Computational notebook: a nanobody against a streptococcal DNA alkylation repair enzyme

The surface of the target that the binder covers is built from helices and the loops between them, with greasy, aromatic and charged side chains close together. The target is a DNA alkylation repair enzyme from Streptococcus, possibly a single domain of it, and the binder is a nanobody. Nothing here is measured at the bench: the structures are computed, and each effect is called from how a structure prediction model rates the interface.

Target sequence: MSLADLLEELEAAKDLEKAGPMEAYMRNQFPFLGIVAPERNALYKKYFPSAKKAKVIDWAFVETCWEKEPREYQYVAANYLKAMQSYLTESDLPNLSVWS
Starting nanobody: QVQLVESGGGLVQPGGSLRLSCAASGFTVSDYDMAWFRQAPGKEREGVSWLLPFTDLTTYVDSVKDRFTISRHNANNTVYLQMNMLKPEDTAIYYCAAKRFVPGPRRGENPVYWGQGTQVTVSS

The predicted pose of the binder on its target:
Amino acid sequence: MSLADLLEELEAAKDLEKAGPMEAYMRNQFPFLGIVAPERNALYKKYFPSAKKAKVIDWAFVETCWEKEPREYQYVAANYLKAMQSYLTESDLPNLSVWS
Amino acid sequence: QVQLVESGGGLVQPGGSLRLSCAASGFTVSDYDMAWFRQAPGKEREGVSWLLPFTDLTTYVDSVKDRFTISRHNANNTVYLQMNMLKPEDTAIYYCAAKRFVPGPRRGENPVYWGQGTQVTVSS
């Protein structure tokens, strides 16, 4: 169960009819795929257990999610980091946030 | 418009405690990177504590670990810094800072919003 498969499944579940109302709710600040929280939670339950076995954060996956414009990718990355938070260290802070 | 208002600073004896508040308006604190910075006289501003959005993940500079706790209270859109076991070297102006959490290759391009600062003085 790979994180790449998670992203393929997420993209395949795109629903433009749900995306419109979600975008309007966020005052059109972000594009959406139209994937509601229960559907995203099901993906987390399916894919994150295998990802946790690596015991190392896959920053390439996080960066891939962050580079995509639809908001659900940022939700996926945030929930992945929450699931993996016991493997975060202070040296990872620049990857999470840049303060200048 | 984004606004951050700090409060809770003051004069306290060594070993004492203070709780700083950062009331935010114009955005939802759970959607932003929130941080506390401080600047002591004659020194550069330094980061103290950070709170990431969507999670309760926090981190601290080594000098304040186990003494300071950052927290978020979404109901009143406020971030706190609980400061315990205060030392004279903690004397500084403390600033609340916020940056929009938009990860990606341009995440460093987001503006940082600063509060006005609140003075903390730890002295006998």
């Amino acid at each position: 169960m790979s994180l790449a498969d998670l992203l393929e499944e997420l993209e395949a579940a795109k629903d433009l009819e749900k995306a419109g109302p979600m975008e309007a709710y966020m005052r059109n600040q972000f594009p959406f795929l139209g994937i509601v929280a229960p559907e995203r939670n099901a993906l987390y339950k399916k894919y994150f257990p295998s990802a946790k076995k690596a015991k190392v954060i896959d920053w390439a996956f996080v960066e891939t999610c962050w580079e995509k414009e639809p908001r659900e990718y940022q939700y996926v990355a945030a929930n992945y980091l929450k699931a993996m938070q016991s493997y975060l260290t202070e040296s990872d802070l620049p990857n999470l946030s840049v303060w200048s | 418009q984004v606004q951050l208002v700090e409060s809770g600073g003051g004069l306290v004896q060594p070993g004492g405690s203070l709780r700083l508040s950062c009331a935010a308006s114009g955005f939802t604190v759970s959607d932003y990177d929130m941080a506390w910075f401080r600047q002591a006289p004659g020194k550069e501003r330094e980061g103290v504590s950070w709170l990431l959005p969507f999670t309760d993940l926090t981190t601290y500079v080594d000098s304040v670990k186990d003494r300071f706790t950052i927290s978020r209270h979404n109901a009143n859109n406020t971030v706190y810094l609980q400061m315990n076991m205060l030392k004279p070297e903690d004397t500084a102006i403390y600033y609340c800072a916020a940056k929009r959490f938009v990860p990606g290759p341009r995440r460093g391009e987001n503006p940082v919003y600063w509060g006005q600062g609140t003075q903390v003085t730890v002295s006998s």

Numbering runs sequentially along each chain, not by an antibody scheme. Each trial is made on the best design so far, the incumbent, which at first is the starting nanobody.

Trial 1 makes two swaps in the third CDR loop: phenylalanine in place of Pro103 and lysine in place of Arg107. Against the target, the double-swap form is predicted to perform on a par with the incumbent. The model finds no placement it trusts for either version, so there are no contacts to compare and nothing to learn yet about either position. The starting nanobody stays the incumbent.

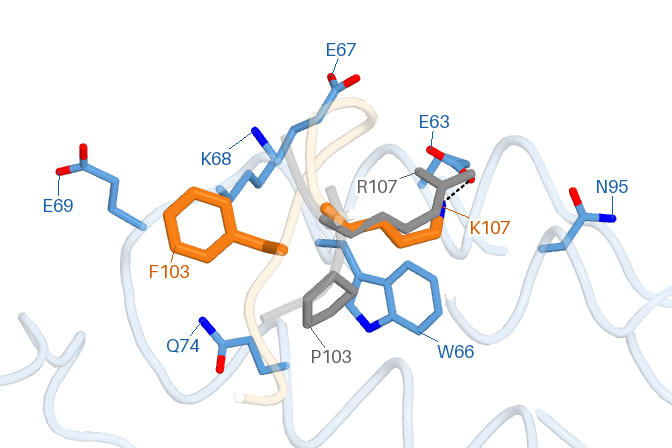
Phenylalanine in place of Pro103 and lysine in place of Arg107, old side chains gray, new ones orange, and target residues including Trp66, Lys68, Glu69 and Gln74 blue. In every panel, a dashed line is a polar contact in that particular model; a bond that most other predictions lack is treated as absent in the text.

Trial 2 puts histidine in place of Leu52, in the second CDR loop. Histidine here, compared with the incumbent, produces far tighter predicted binding. The binder now has a trusted placement, with His52 packed against the target's Leu96. An aromatic ring that is also polar may suit this spot better than a purely greasy chain, though one contact hardly explains so large a gain. The histidine is carried forward.

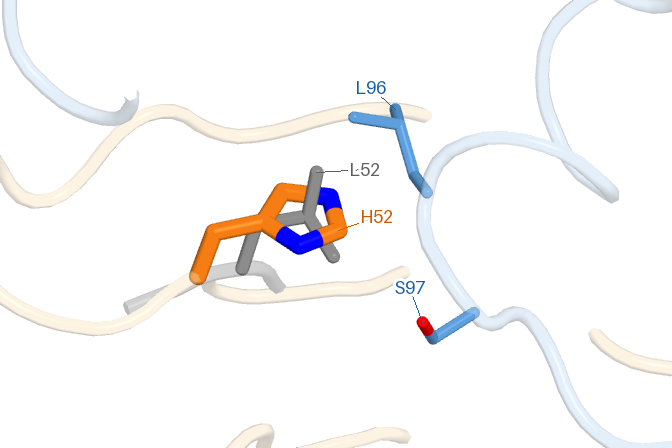
Histidine in place of Leu52, with the target's Leu96 and Ser97.

Trial 3 puts threonine in place of Val112, at the end of the third CDR loop. All told, the threonine variant is predicted to bind the target more weakly. Both side chains rest on the target's Trp99, but elsewhere the binder's Asp62 loses its packing on Glu90 of the target. The two residues are similar in size, so the likely cause is threonine's extra polarity against a large aromatic surface. Val112 stays.

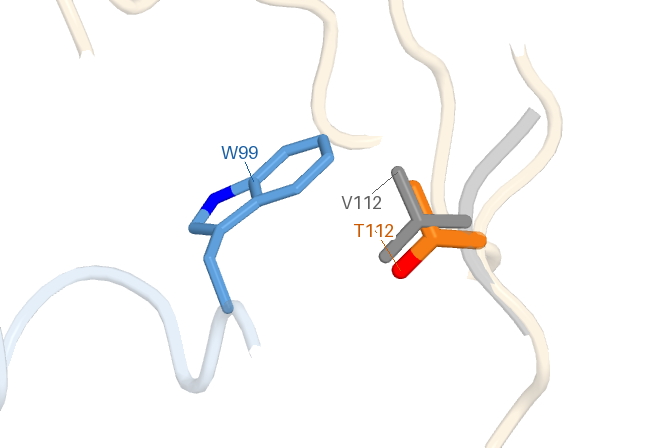
Threonine in place of Val112, beside the target's Trp99.

Trial 4 puts glycine in place of Leu57, in the second CDR loop. The binder bearing glycine is predicted to stick to the target far worse than the incumbent. Leu57 lies across the target's Leu81, Lys82, Gln85 and Leu88; with glycine, the trusted placement is gone. Glycine has no side chain to fill that greasy patch, which probably accounts for the loss. Leu57 stays.

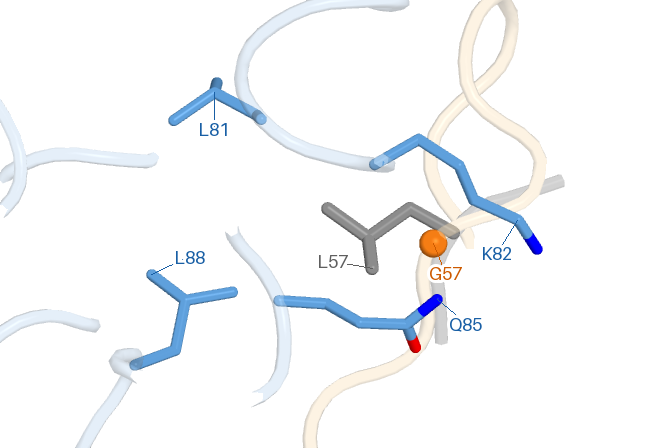
Glycine in place of Leu57, the variant laid onto the earlier design's pose, with the target's Leu81, Lys82, Gln85 and Leu88.

Trial 5 makes two swaps: arginine in place of Phe54, in the second CDR loop, and glutamine in place of Arg100, in the third. Together they appear strongly detrimental to predicted binding. In the incumbent, Phe54 packs on the target's Arg71, Gln74, Tyr75 and Ala78, while Arg100 hydrogen-bonds to Gln29. Neither contact survives in a placement worth trusting. A positive charge brought towards the target's Arg71 is a plausible problem, but the pair cannot be separated here. Both original residues stay.

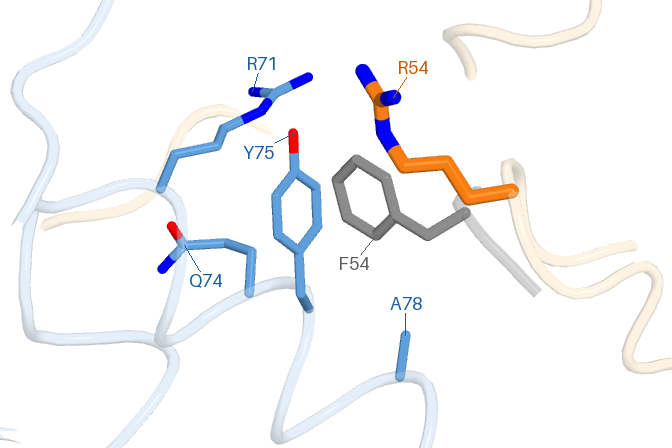
Arginine in place of Phe54, with the target's Arg71, Gln74, Tyr75 and Ala78.

Trial 6 also makes two swaps: tryptophan in place of Asp56, in the second CDR loop, and leucine in place of Gly104, in the third. Against the target, this form is predicted to perform far worse than the incumbent. Asp56 only grazes the target's Lys82, whereas Gly104 shares a backbone-to-backbone hydrogen bond with Trp66. The variant has no reliable placement. Leucine's added bulk may disturb that close backbone contact, but tryptophan could equally be to blame. Neither swap is kept.

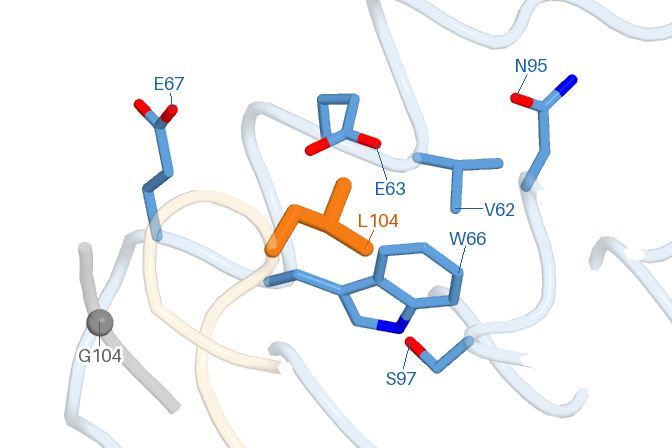
Leucine in place of Gly104, the variant laid onto the earlier design's pose, near target residues including Trp66, Glu63 and Asn95.

Trial 7 puts tyrosine in place of Arg100, in the third CDR loop. Tyrosine here, compared with the incumbent, produces looser predicted binding. Arg100's hydrogen bond to the target's Gln29 disappears, and Tyr100 packs on the target's Tyr75 instead. The whole binder also sits differently, so the result reflects more than one exchanged contact; perhaps the bulky ring is what favors the other arrangement. Arg100 stays.

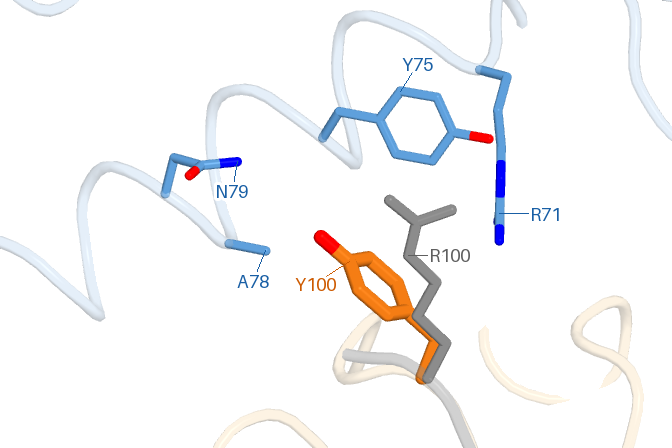
Tyrosine in place of Arg100, the old binder laid onto the new pose, with the target's Arg71, Tyr75, Ala78 and Asn79.

Trial 8 puts aspartate in place of Thr55, in the second CDR loop. All told, the aspartate variant is predicted to bind the target more weakly. Thr55 packs on the target's Ala78, Asn79 and Lys82. Asp55 keeps Ala78 and Lys82, loses Asn79, and gains a hydrogen bond from its own backbone to Lys82. A negative charge near a lysine would normally be welcome, so these contacts do not explain the drop. Thr55 stays.

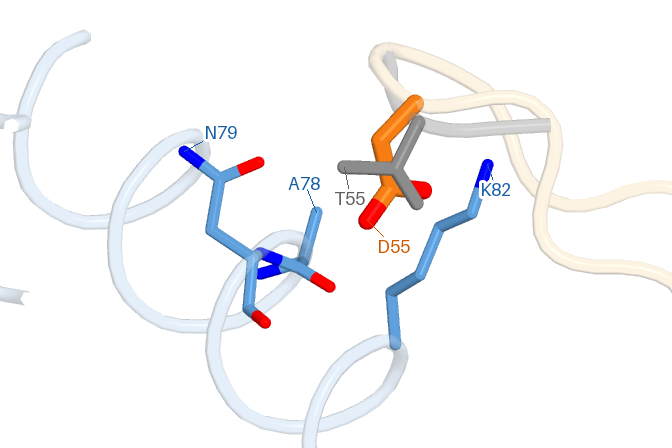
Aspartate in place of Thr55, with the target's Ala78, Asn79 and Lys82.

Trial 9 makes two swaps: serine in place of Thr55, in the second CDR loop, and glutamate in place of Gly108, in the third. The binder bearing both is predicted to stick to the target better than the incumbent. Ser55 keeps only Ala78 of threonine's three packing partners. Gly108 has no lasting contact with the target, while Glu108 packs on Val98. That new contact needs a side chain, which glycine lacks, and it may help; still, the pair came together and the gain cannot be assigned to either. Both are carried forward.

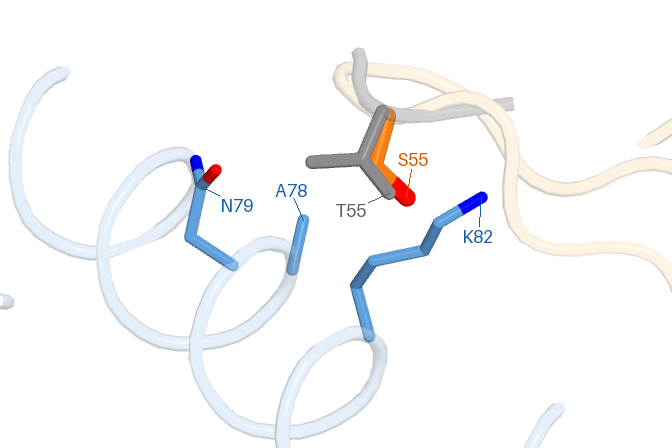
Serine in place of Thr55, with the target's Ala78, Asn79 and Lys82.

Trial 10 puts glycine in place of Ser30, in the first CDR loop. The swap appears inconsequential for predicted binding. Neither residue holds a contact with the target, which fits the flat result. Elsewhere, the binder's Val61 loses its packing on the target's Glu90, without visible cost. Ser30 stays.

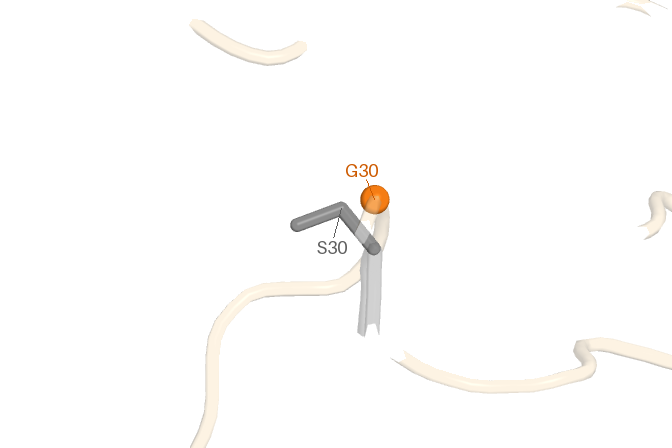
Glycine in place of Ser30, with no target residue close enough to be drawn.

Trial 11 puts valine in place of Arg100, in the third CDR loop. Against the target, the valine form is predicted to perform on a par with the incumbent. In this incumbent, Arg100 only brushes the target's Gln29 and Phe30, and Val100 makes no lasting contact. So slight a touch probably leaves little to lose. Arg100 stays.

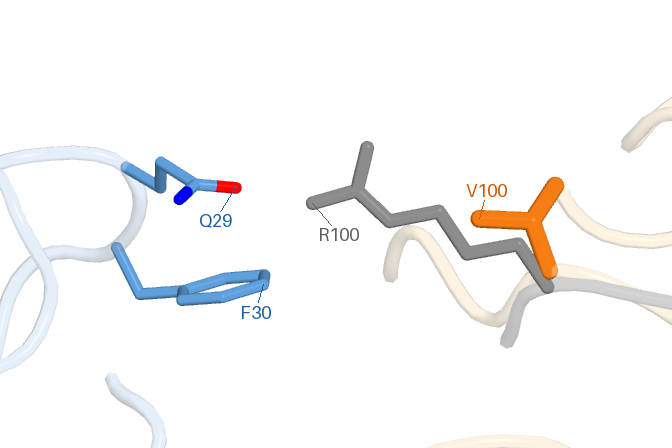
Valine in place of Arg100, with the target's Gln29 and Phe30.

Trial 12 puts threonine in place of His52, in the second CDR loop. Threonine here, compared with the incumbent, produces far looser predicted binding. His52 packs on the target's Leu96; with threonine, the model no longer offers a placement to trust. Threonine is polar but small and without a ring, so polarity alone seems not to be enough. His52 stays.

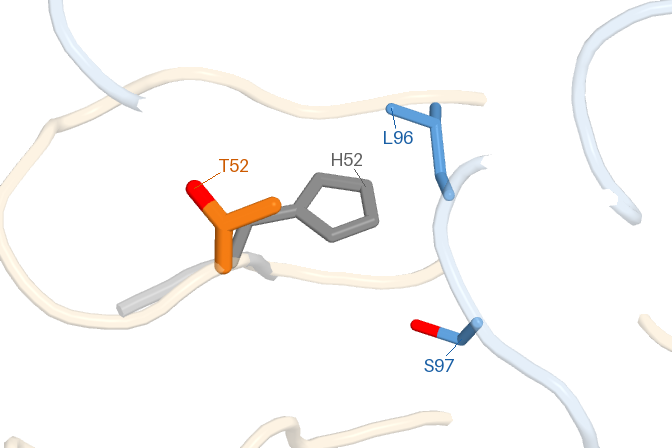
Threonine in place of His52, the variant laid onto the earlier design's pose, with the target's Leu96 and Ser97.

Trial 13 puts leucine, the starting residue, in place of His52. All told, the leucine variant is predicted to bind the target more weakly. Leu52 makes only glancing contact with the target's Leu81 and Leu96, where His52 packs firmly on Leu96. Grease alone does not replace the histidine either, which again points to its polar aromatic ring. His52 stays.

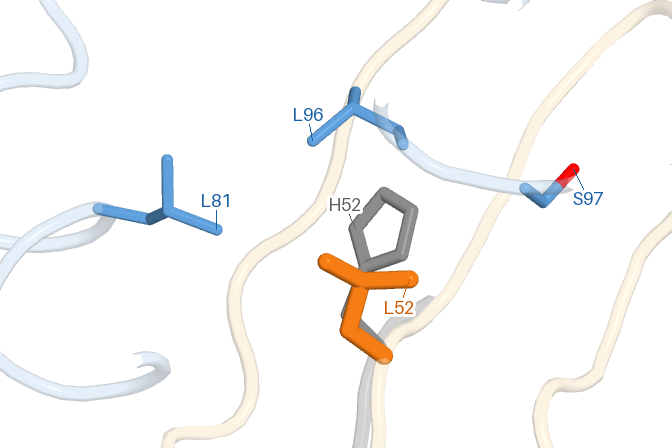
Leucine in place of His52, with the target's Leu81, Leu96 and Ser97.

Trial 14 puts glycine in place of Pro103, in the third CDR loop. The binder bearing glycine is predicted to stick to the target better than the incumbent. Pro103 packs on the target's Lys68, Glu69 and Gln74; Gly103 touches these and Trp66 only lightly. The gains lie elsewhere: Ser55 packs on Lys82, Phe101 hydrogen-bonds through its backbone to Arg71, and Val102 packs on Phe30. Glycine is smaller and more flexible than proline, which may let the loop settle closer. The glycine is carried forward.

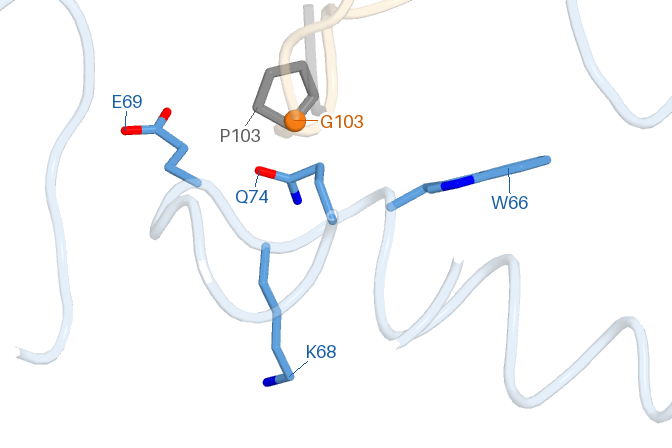
Glycine in place of Pro103, with the target's Trp66, Lys68, Glu69 and Gln74.

Trial 15 makes two swaps in the third CDR loop: glutamate in place of Arg100 and isoleucine in place of Val112. Together they appear inconsequential for predicted binding. Glu100 brushes the target's Gln29 and Phe30 just as Arg100 does, and Ile112 packs on Trp99 just as Val112 does. Isoleucine is as greasy as valine, so an unchanged contact there is unsurprising. Neither swap is kept.

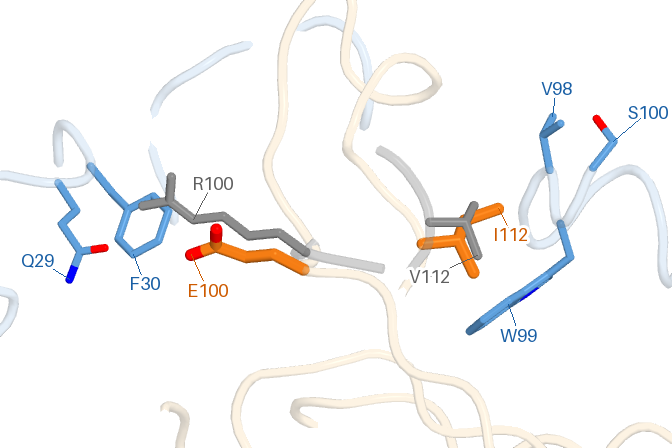
Glutamate in place of Arg100 and isoleucine in place of Val112, with target residues including Gln29, Phe30, Val98 and Trp99.

Trial 16 makes two swaps: glycine in place of Ser30, in the first CDR loop, and glutamate in place of Arg100, in the third. Against the target, this form is predicted to perform on a par with the incumbent. Position 30 still touches nothing on the target, and position 100 still only brushes Gln29 and Phe30. Such weak involvement plausibly explains the lack of effect. The incumbent stays as it was.

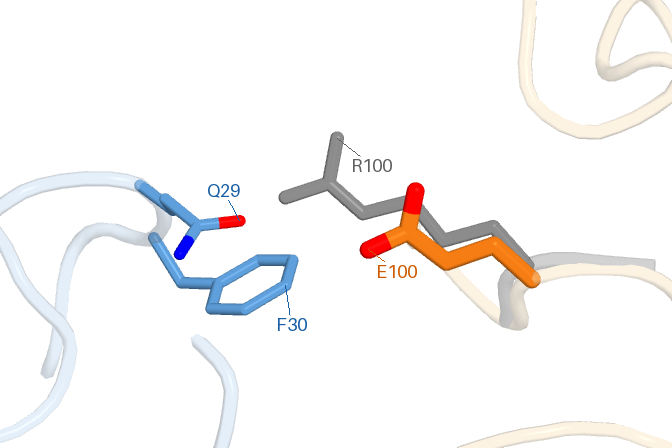
Glutamate in place of Arg100, with the target's Gln29 and Phe30.

The best design is therefore the one from trial 14. It differs from the start by His52, Ser55, Gly103 and Glu108, and is predicted to bind far better, with moderate confidence in its interface.

Final nanobody: QVQLVESGGGLVQPGGSLRLSCAASGFTVSDYDMAWFRQAPGKEREGVSWLHPFSDLTTYVDSVKDRFTISRHNANNTVYLQMNMLKPEDTAIYYCAAKRFVGGPRREENPVYWGQGTQVTVSS

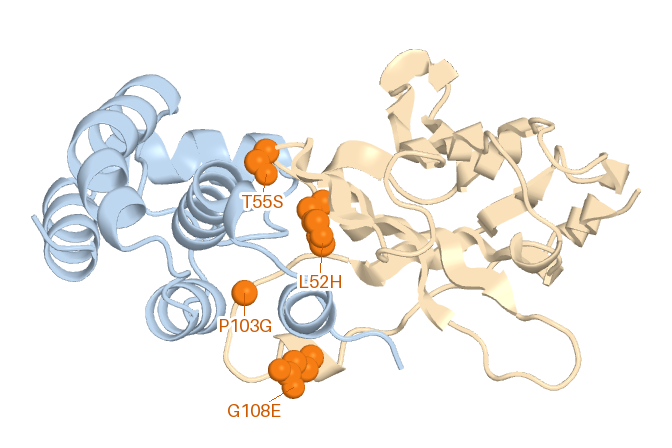
The whole final complex, target pale blue and binder pale orange, with the side chains that differ from the start as orange spheres.

What does this target want from a binder? The predictions favor greasy and aromatic side chains at the center. The target's Trp99 is surrounded by the binder's Asp33, Ala35, Phe37, Trp50, Ala97, Lys99 and Val112. At position 112 a greasy branched residue is favored: threonine costs binding, while isoleucine, tried only alongside another swap, does no visible harm.

In the second CDR loop, position 52 favors histidine over both leucine and threonine. Position 57 needs a side chain to cover Leu81 and its neighbors, so glycine is to be avoided. Phe54 is worth keeping for its broad packing, and arginine there is suspect, though it was tried only in a pair. At position 55 aspartate is disfavored; serine belongs to a winning pair and ends up bonded to the backbone of Ala78.

In the third CDR loop, glycine is favored over proline at 103. Gly104 is best left alone, since its backbone bonds to Trp66 and Lys68, but the case against leucine there is shared with another swap. Glutamate at 108 is promising on the same shared terms as serine at 55. Position 100 tolerates valine and, in pairs, glutamate, but tyrosine did worse in an earlier incumbent. Position 30 carries no contact and offers little to gain from the glycine swap. One weak point remains untested: the binder's Asp62 sits near the target's Glu90, like charge beside like, even though its backbone also hydrogen-bonds there.